Scientist: How does a small helical binder grip a surface that mixes oily side chains with charged and polar ones? That is the problem at this site on the small ribosomal subunit protein mS41 SAM domain-containing protein from Rhodosorus marinus.

The target is: MPPKPKAVRYNQHTYALFRNYVPKVPIGEVNLYGFLKSIGLEHEHSKFKSFRQLVEIRFTPYSTNVLKTMGMGVKDRKRLIRHLEVYRRGLMPRHYAHFHRMTPETDPDNL

The starting minibinder is: DLSDKKLFSDKQMDKALKELMKVAKAGGSEKDADKVIEKAAKKAKNPSRGIRLLRFLFRILAPPAALQQ

The two are predicted to dock like this:
């Protein structure tokens, strides 16, 4: 009986990166609403002017303070900051492609 | 250096942002925010960098119309 190939051990974080993320879209082409929708934060869309603003918040060491002052809860702040760090590292949520042209007005969940 | 990145304590930053949010919600311009910014930046390790940082953060907090005054 031939030996089975040695299974590649993935931790949960590595496995999520292979399944849940794709190469990023350039910063000037990212739809803010679509990005937030892809990470389950579309209800926070009105707080922000653009995706570039989100990235700028991540570059300051006070990102948590800013998001808290804007009224975001702890769970949502952590999720947003985590995905902005993922974006900084060259990746973005896989499902962004489903939402890349969506607006609040065209979202079926708002109808 | 980490000490160079932390111009304000978390408490100082939260207080400054709360005051800047009040200005933003009242429809205040960047000029209206300058008094708050200069007062808060006096307590920073580097006041001139503190001023630049807080002006940047005010633009994040303010709605687009407030920046057009």
């Amino acid at each position: 009986m031939p030996p089975k190939p040695k299974a590649v051990r993935y931790n949960q974080h590595t496995y999520a990166l292979f399944r849940n993320y794709v190469p990023k879209v350039p910063i000037g082409e990212v739809n803010l609403y679509g990005f937030l929708k892809s990470i389950g934060l579309e209800h926070e869309h009105s707080k922000f002017k653009s995706f570039r603003q989100l990235v700028e918040i991540r570059f300051t060491p006070y990102s948590t303070n800013v998001l808290k002052t804007m009224g975001m809860g702890v769970k949502d702040r952590k999720r947003l900051i985590r995905h902005l760090e993922v974006y900084r590292r060259g990746l973005m949520p896989r499902h962004y492609a489903h939402f890349h042209r969506m607006t609040p007005e065209t979202d079926p969940d708002n109808l | 250096d980490l000490s160079d990145k932390k111009l304000f304590s978390d408490k100082q930053m939260d207080k400054a942002l709360k005051e800047l949010m009040k200005v933003a919600k009242a429809g205040g311009s960047e000029k209206d925010a300058d008094k708050v910014i200069e007062k808060a930046a006096k307590k920073a390790k580097n006041p001139s960098r503190g001023i630049r940082l807080l002006r940047f953060l005010f633009r994040i907090l303010a709605p687009p119309a407030a920046l057009q005054q």

Colleague: Every structure and binding outcome here is computed, not measured. The binder's first and third helices and an early loop meet the target's helices and loops. Each round is compared with the reference, the best design so far.

Scientist: What do the binder changes F8E and D14N do to predicted affinity?

Colleague: It falls sharply. Loop residue Phe8 packs on the target's Tyr62, while Asp14, in the first helix, hydrogen-bonds to target Asn65 and forms a salt bridge with target Lys68. The variant has no reliable pose, and either loss could be responsible.

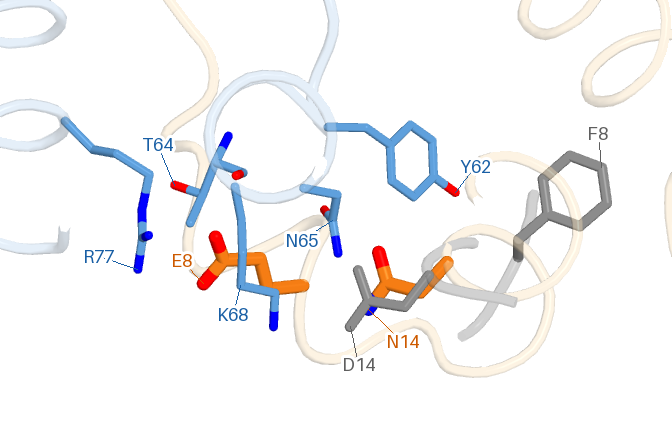
F8E and D14N laid onto the earlier pose near target Tyr62, Asn65 and Lys68, with old side chains gray, new ones orange and target residues blue. In every panel, a dashed line is a polar contact in that particular model; the text follows the consensus of the predictions, so the two can differ.

Scientist: Is L57F with L67M a downgrade?

Colleague: No, a predicted upgrade, and the new reference. In the third helix, Leu57 reaches only target Val66, whereas the larger Phe57 also covers Thr60 and Tyr62. That probably outweighs a lost backbone hydrogen bond from binder Ile60 to target Gln53. Position 67 has no steady contact either way, though its effect isn't separated.

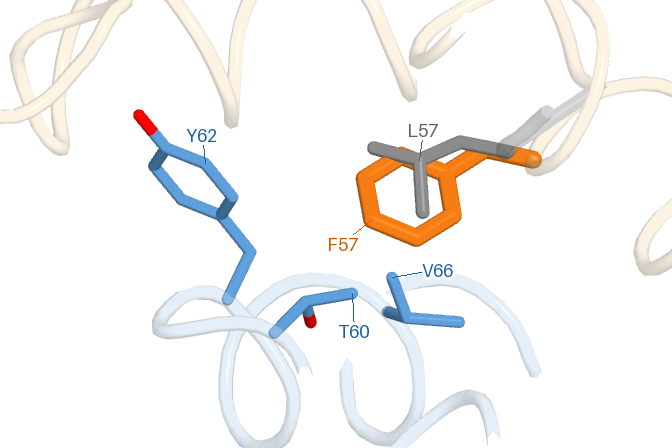
L57F beside target Thr60, Tyr62 and Val66.

Scientist: Do F8L and D14W make a better or worse binder?

Colleague: A much worse one, by prediction. Leu8 keeps the backbone hydrogen bond to target Tyr62 but loses the ring's packing. Trp14 lies against target Asn65 and Lys68, without aspartate's hydrogen bond or salt bridge. Both may matter.

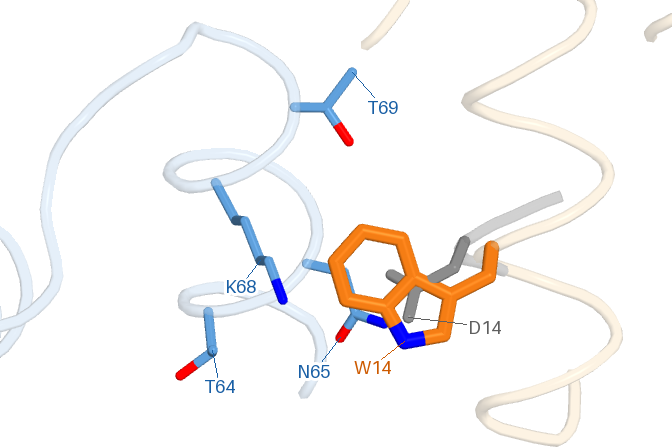
D14W beside target Asn65 and Lys68.

Scientist: How does D14K alone shift predicted affinity?

Colleague: It falls. Lys14 only grazes target Asn65, the salt bridge goes, and binder Met13 also leaves Asn65. An acid likely suits this spot because it complements the positive charge of target Lys68.

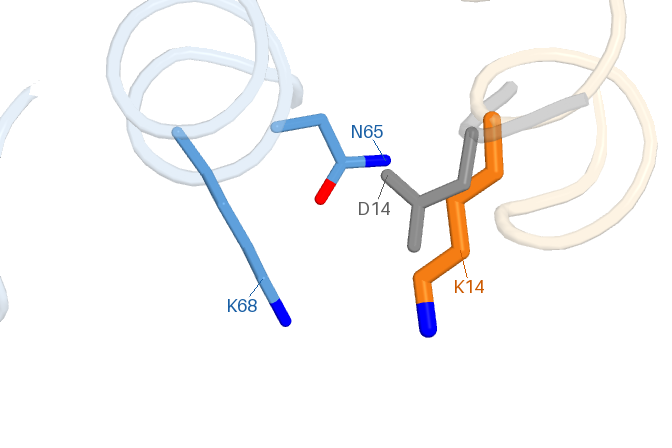
D14K near target Asn65 and Lys68.

Scientist: Should L53G with A62Q count as a step down?

Colleague: Yes, the predictions say so. Gln62 keeps alanine's backbone hydrogen bond to target Lys49, but Gly53 loses leucine's packing on target Tyr62. Glycine also tends to destabilize helices, making it the likelier culprit.

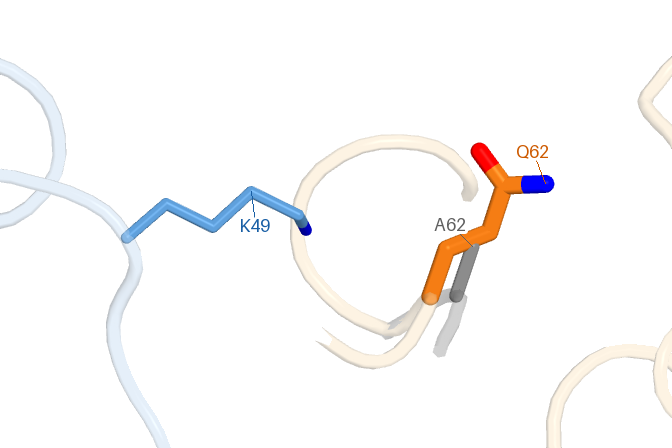
A62Q beside target Lys49.

Scientist: Is the binder better or worse with F56A and P63D?

Colleague: Far worse in the model, and it docks differently. Binder Phe56 packs on the target's Glu56, and Pro63 brushes target Lys49. In the variant, Ala56 meets target Leu91 and Asp63 forms a salt bridge with target Arg89. Which change moves it is unclear.

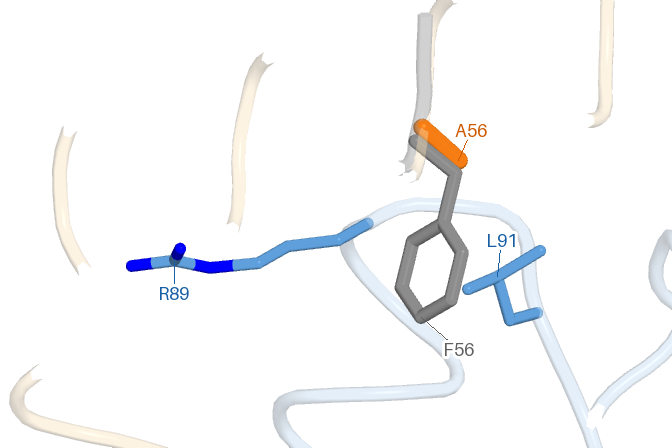
F56A near target Arg89 and Leu91, with the old binder laid onto the new pose.

Scientist: What happens to predicted affinity with F57L and I60T?

Colleague: It drops. Leu57 retreats to target Val66 alone. Binder Ile60 spans target Gln53, Ile57 and Met70, but the smaller, more polar threonine keeps only Ile57. Both changes thin the hydrophobic packing, which plausibly explains the drop.

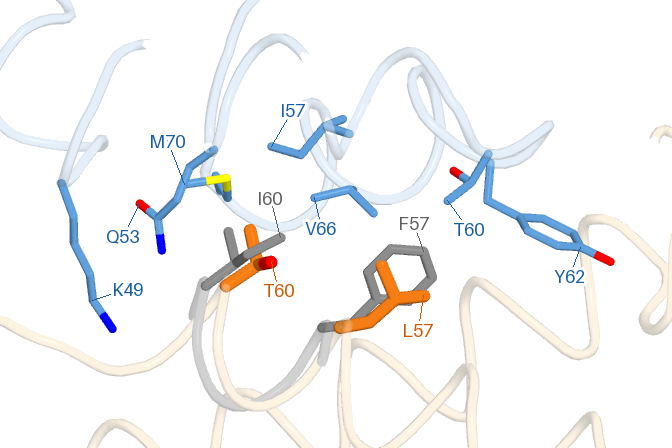
F57L and I60T among target Gln53, Ile57, Thr60, Tyr62, Val66 and Met70.

Scientist: Is L7H a downgrade from the reference?

Colleague: Yes, it is predicted to bind more weakly. Both versions of this loop residue make the backbone hydrogen bond to target Tyr62, so the contacts don't explain why.

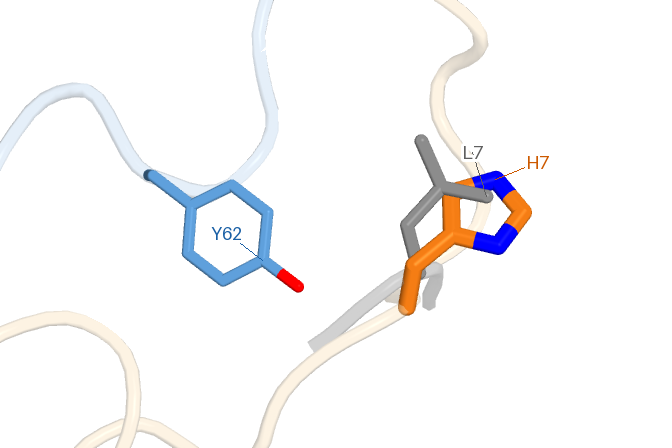
L7H beside target Tyr62.

Scientist: Do M13L and F56M help or hurt?

Colleague: They hurt predicted binding badly. In the reference, first-helix Met13 packs on target Tyr62 and Asn65, and Phe56 on target Glu56. No trustworthy pose emerges for the variant, so I can't apportion blame.

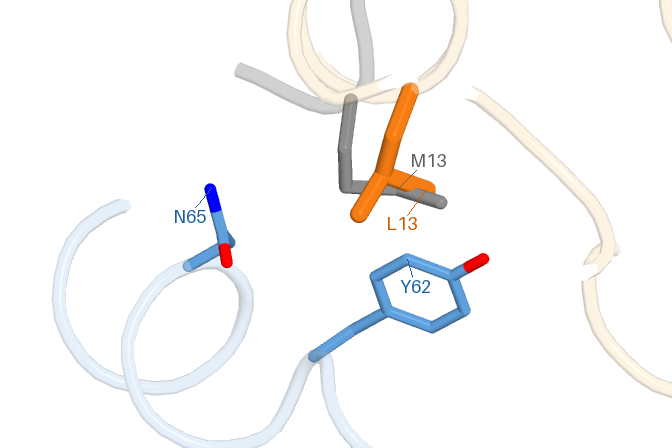
M13L near target Tyr62 and Asn65.

Scientist: Where does predicted affinity go with A26S and P64Y?

Colleague: Up, and both carry forward. Position 26 stays off the target. Pro64 hardly reaches target Lys49, whereas Tyr64 packs on target Lys47 and Met70 and hydrogen-bonds to the Met70 backbone. A ring with a hydroxyl seems well suited to this mixed patch. Binder Leu61 and Met67 gain packing too, although two backbone hydrogen bonds to Lys49 disappear.

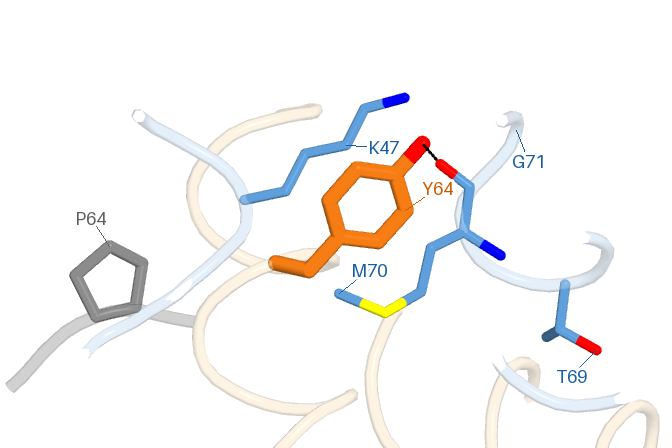
P64Y near target Lys47 and Met70, with the old binder laid onto the new pose.

Scientist: Are K6Q and M67Q a step backward?

Colleague: No, a sideways move in the predictions, so the reference stays. Gln6 loses lysine's packing on target Pro61 and Tyr62, but binder Lys5 picks up contacts with both. Gln67 trades methionine's packing on target Ser46 for a hydrogen bond to its backbone. These exchanges may cancel.

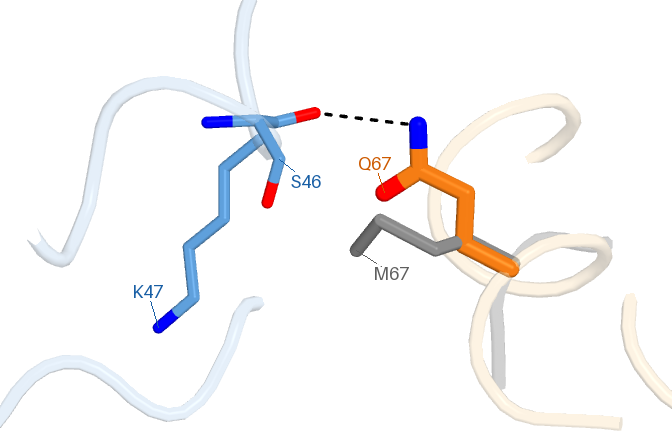
M67Q beside target Ser46 and Lys47.

Scientist: Does F56L make a better or worse binder?

Colleague: A better one as modelled, and it becomes the reference. Yet Leu56 makes only glancing contact with target Glu56, where phenylalanine packs against it. The contacts don't account for the gain.

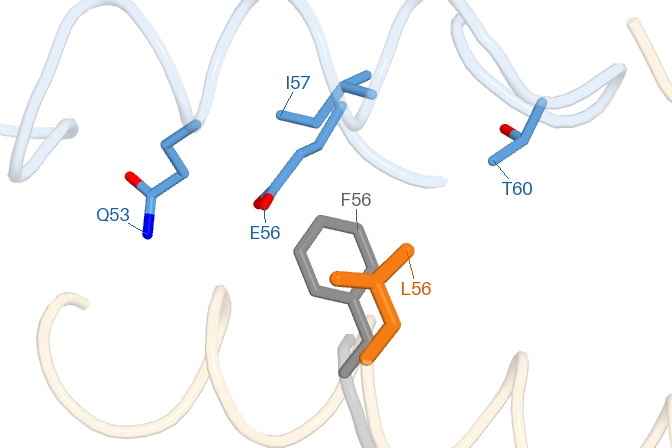
F56L near target Gln53, Glu56, Ile57 and Thr60.

Scientist: How does predicted affinity respond to A16I and P63D?

Colleague: It rises, and both are kept. Neither Ala16 nor Ile16 holds the target, nor does Pro63 here. Asp63 packs on target Lys49 and hydrogen-bonds to Gln53, a sensible polar setting for an acid. Binder Asp10 gains a backbone hydrogen bond to target Asn65, and Met67 shifts from target Ser46 to Phe48 and Lys49. P63D fares badly alongside F56A earlier, so its surroundings seem to matter, and Ile16 may contribute indirectly.

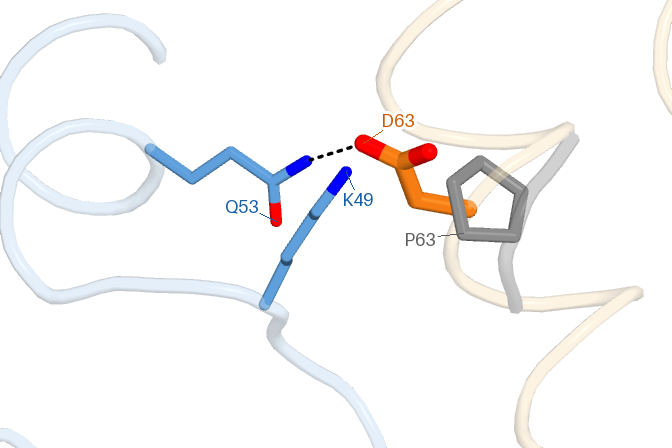
P63D beside target Lys49 and Gln53.

Scientist: Is L7T with I60M a downgrade?

Colleague: Yes, a large predicted one. Thr7 retains the backbone bond to target Tyr62. Met60 keeps target Ile57 but exchanges Gln53 and Met70 for Glu56, and the hydrogen bonds from binder Asp10 and Asp63 vanish. Isoleucine's shape may matter, though position 7 is sensitive too.

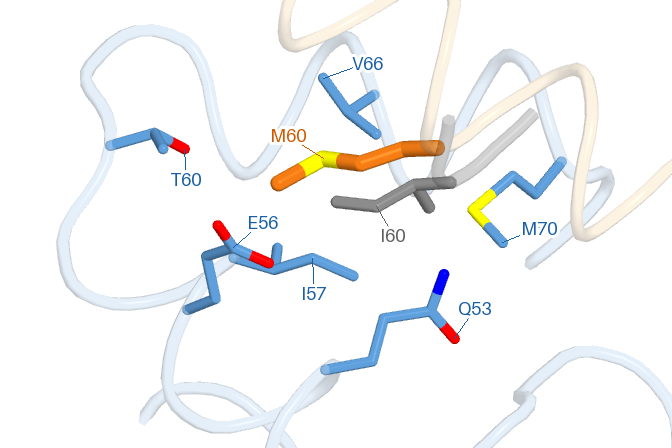
I60M among target Gln53, Glu56, Ile57 and Met70.

Scientist: Better or worse with K6G and I60N?

Colleague: Much worse, by prediction. Gly6 loses target Pro61 and only skims Tyr62. Asn60 hydrogen-bonds to target Gln53 but abandons Ile57 and Met70, probably a poor trade beside such oily residues. The two effects aren't separated.

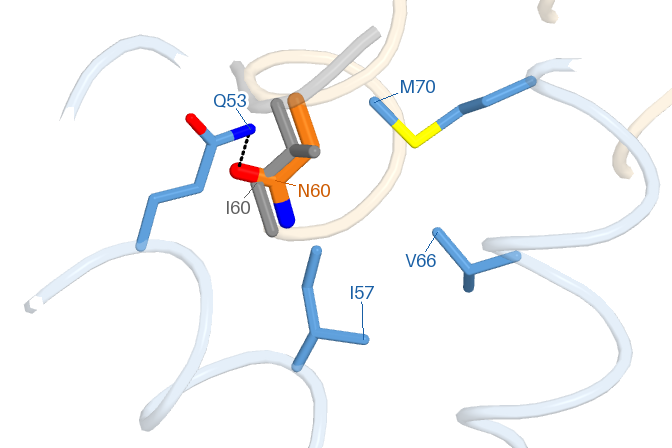
I60N near target Gln53, Ile57 and Met70.

Scientist: What do I60G and Y64W do to predicted affinity?

Colleague: It falls steeply. Gly60 has no side chain to replace isoleucine's packing. Trp64 still lies on target Lys47 and Met70 but loses tyrosine's hydrogen bond to the Met70 backbone. Either could be costly.

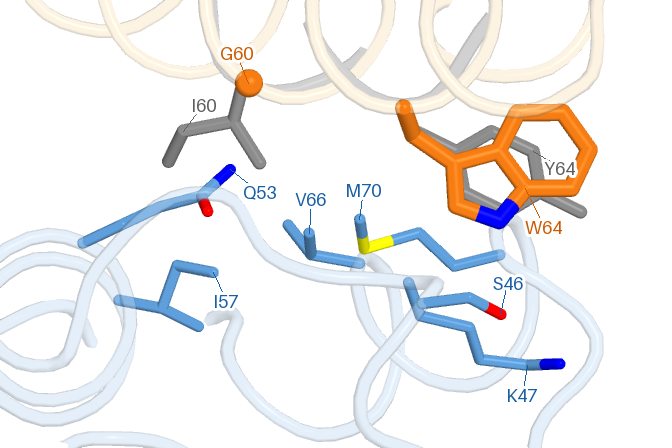
I60G and Y64W among target Lys47, Gln53, Ile57 and Met70.

Scientist: Does M13Q set the design back?

Colleague: Yes, severely in the predictions, leaving no dependable pose. Glutamine is about methionine's length but polar, and the earlier variant with branched leucine also lacks a pose. I infer that packing on target Tyr62 and Asn65 needs both methionine's flexible reach and its nonpolar character.

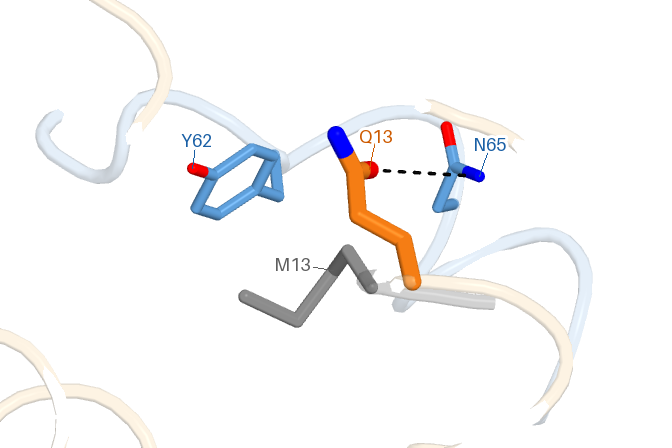
M13Q near target Tyr62 and Asn65.

Scientist: Do D14S and L56Y make a better or worse binder?

Colleague: A worse one, as computed. Ser14 keeps the hydrogen bond to target Asn65 but loses the Lys68 salt bridge. Tyr56 replaces leucine's light packing on target Glu56 with a hydrogen bond. Binder Asp63 gains a salt bridge to target Lys49 but releases Gln53, and Leu53 and Leu61 lose some packing. The missing charge at 14 fits earlier rounds, though Tyr56 may share the blame.

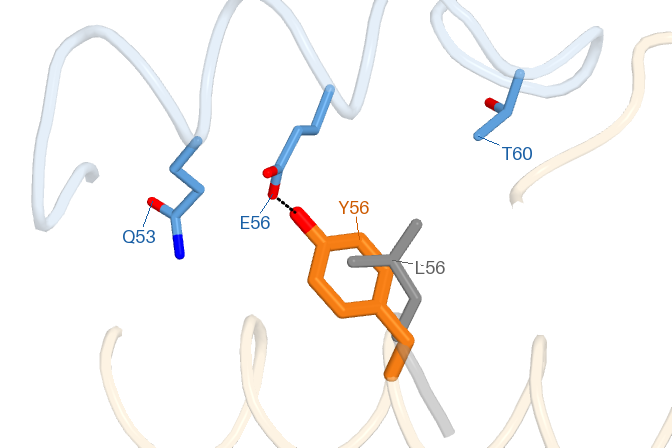
L56Y near target Gln53, Glu56 and Thr60.

Scientist: Which design is best overall?

Colleague: The one carrying A16I, A26S, F56L, L57F, P63D, Y64 from P64Y, and L67M. It has a confidently modelled interface and is predicted to bind far better than the start: DLSDKKLFSDKQMDKILKELMKVAKSGGSEKDADKVIEKAAKKAKNPSRGIRLLRLFFRILADYAAMQQ

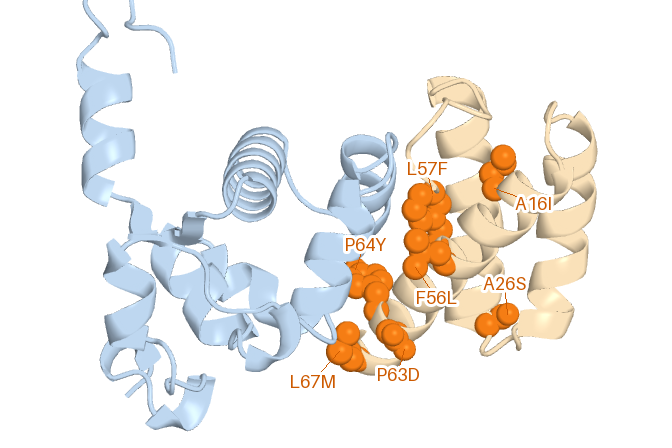
The final complex, with the target pale blue, the binder pale orange and side chains that differ from the start as orange spheres.

Scientist: So what does this target want from a binder?

Colleague: The predictions favor nonpolar cover around its Tyr62, from binder Phe8, Met13, Leu53 and Phe57, with Leu7 kept in the loop. They favor binder Ile60 against target Ile57 and Met70, and leucine over phenylalanine at binder position 56. Among polar contacts, they favor binder Asp14 facing target Asn65 and Lys68, Asp63 beside target Lys49 and Gln53, and Tyr64 reaching the target's Met70 backbone.

They disfavor a positive charge at binder position 14 and a polar residue at 13. Because many changes come in pairs, the other warnings are less certain: avoid replacing Phe8 or Ile60, neutralizing Asp14, or putting glycine where a side chain packs against the target.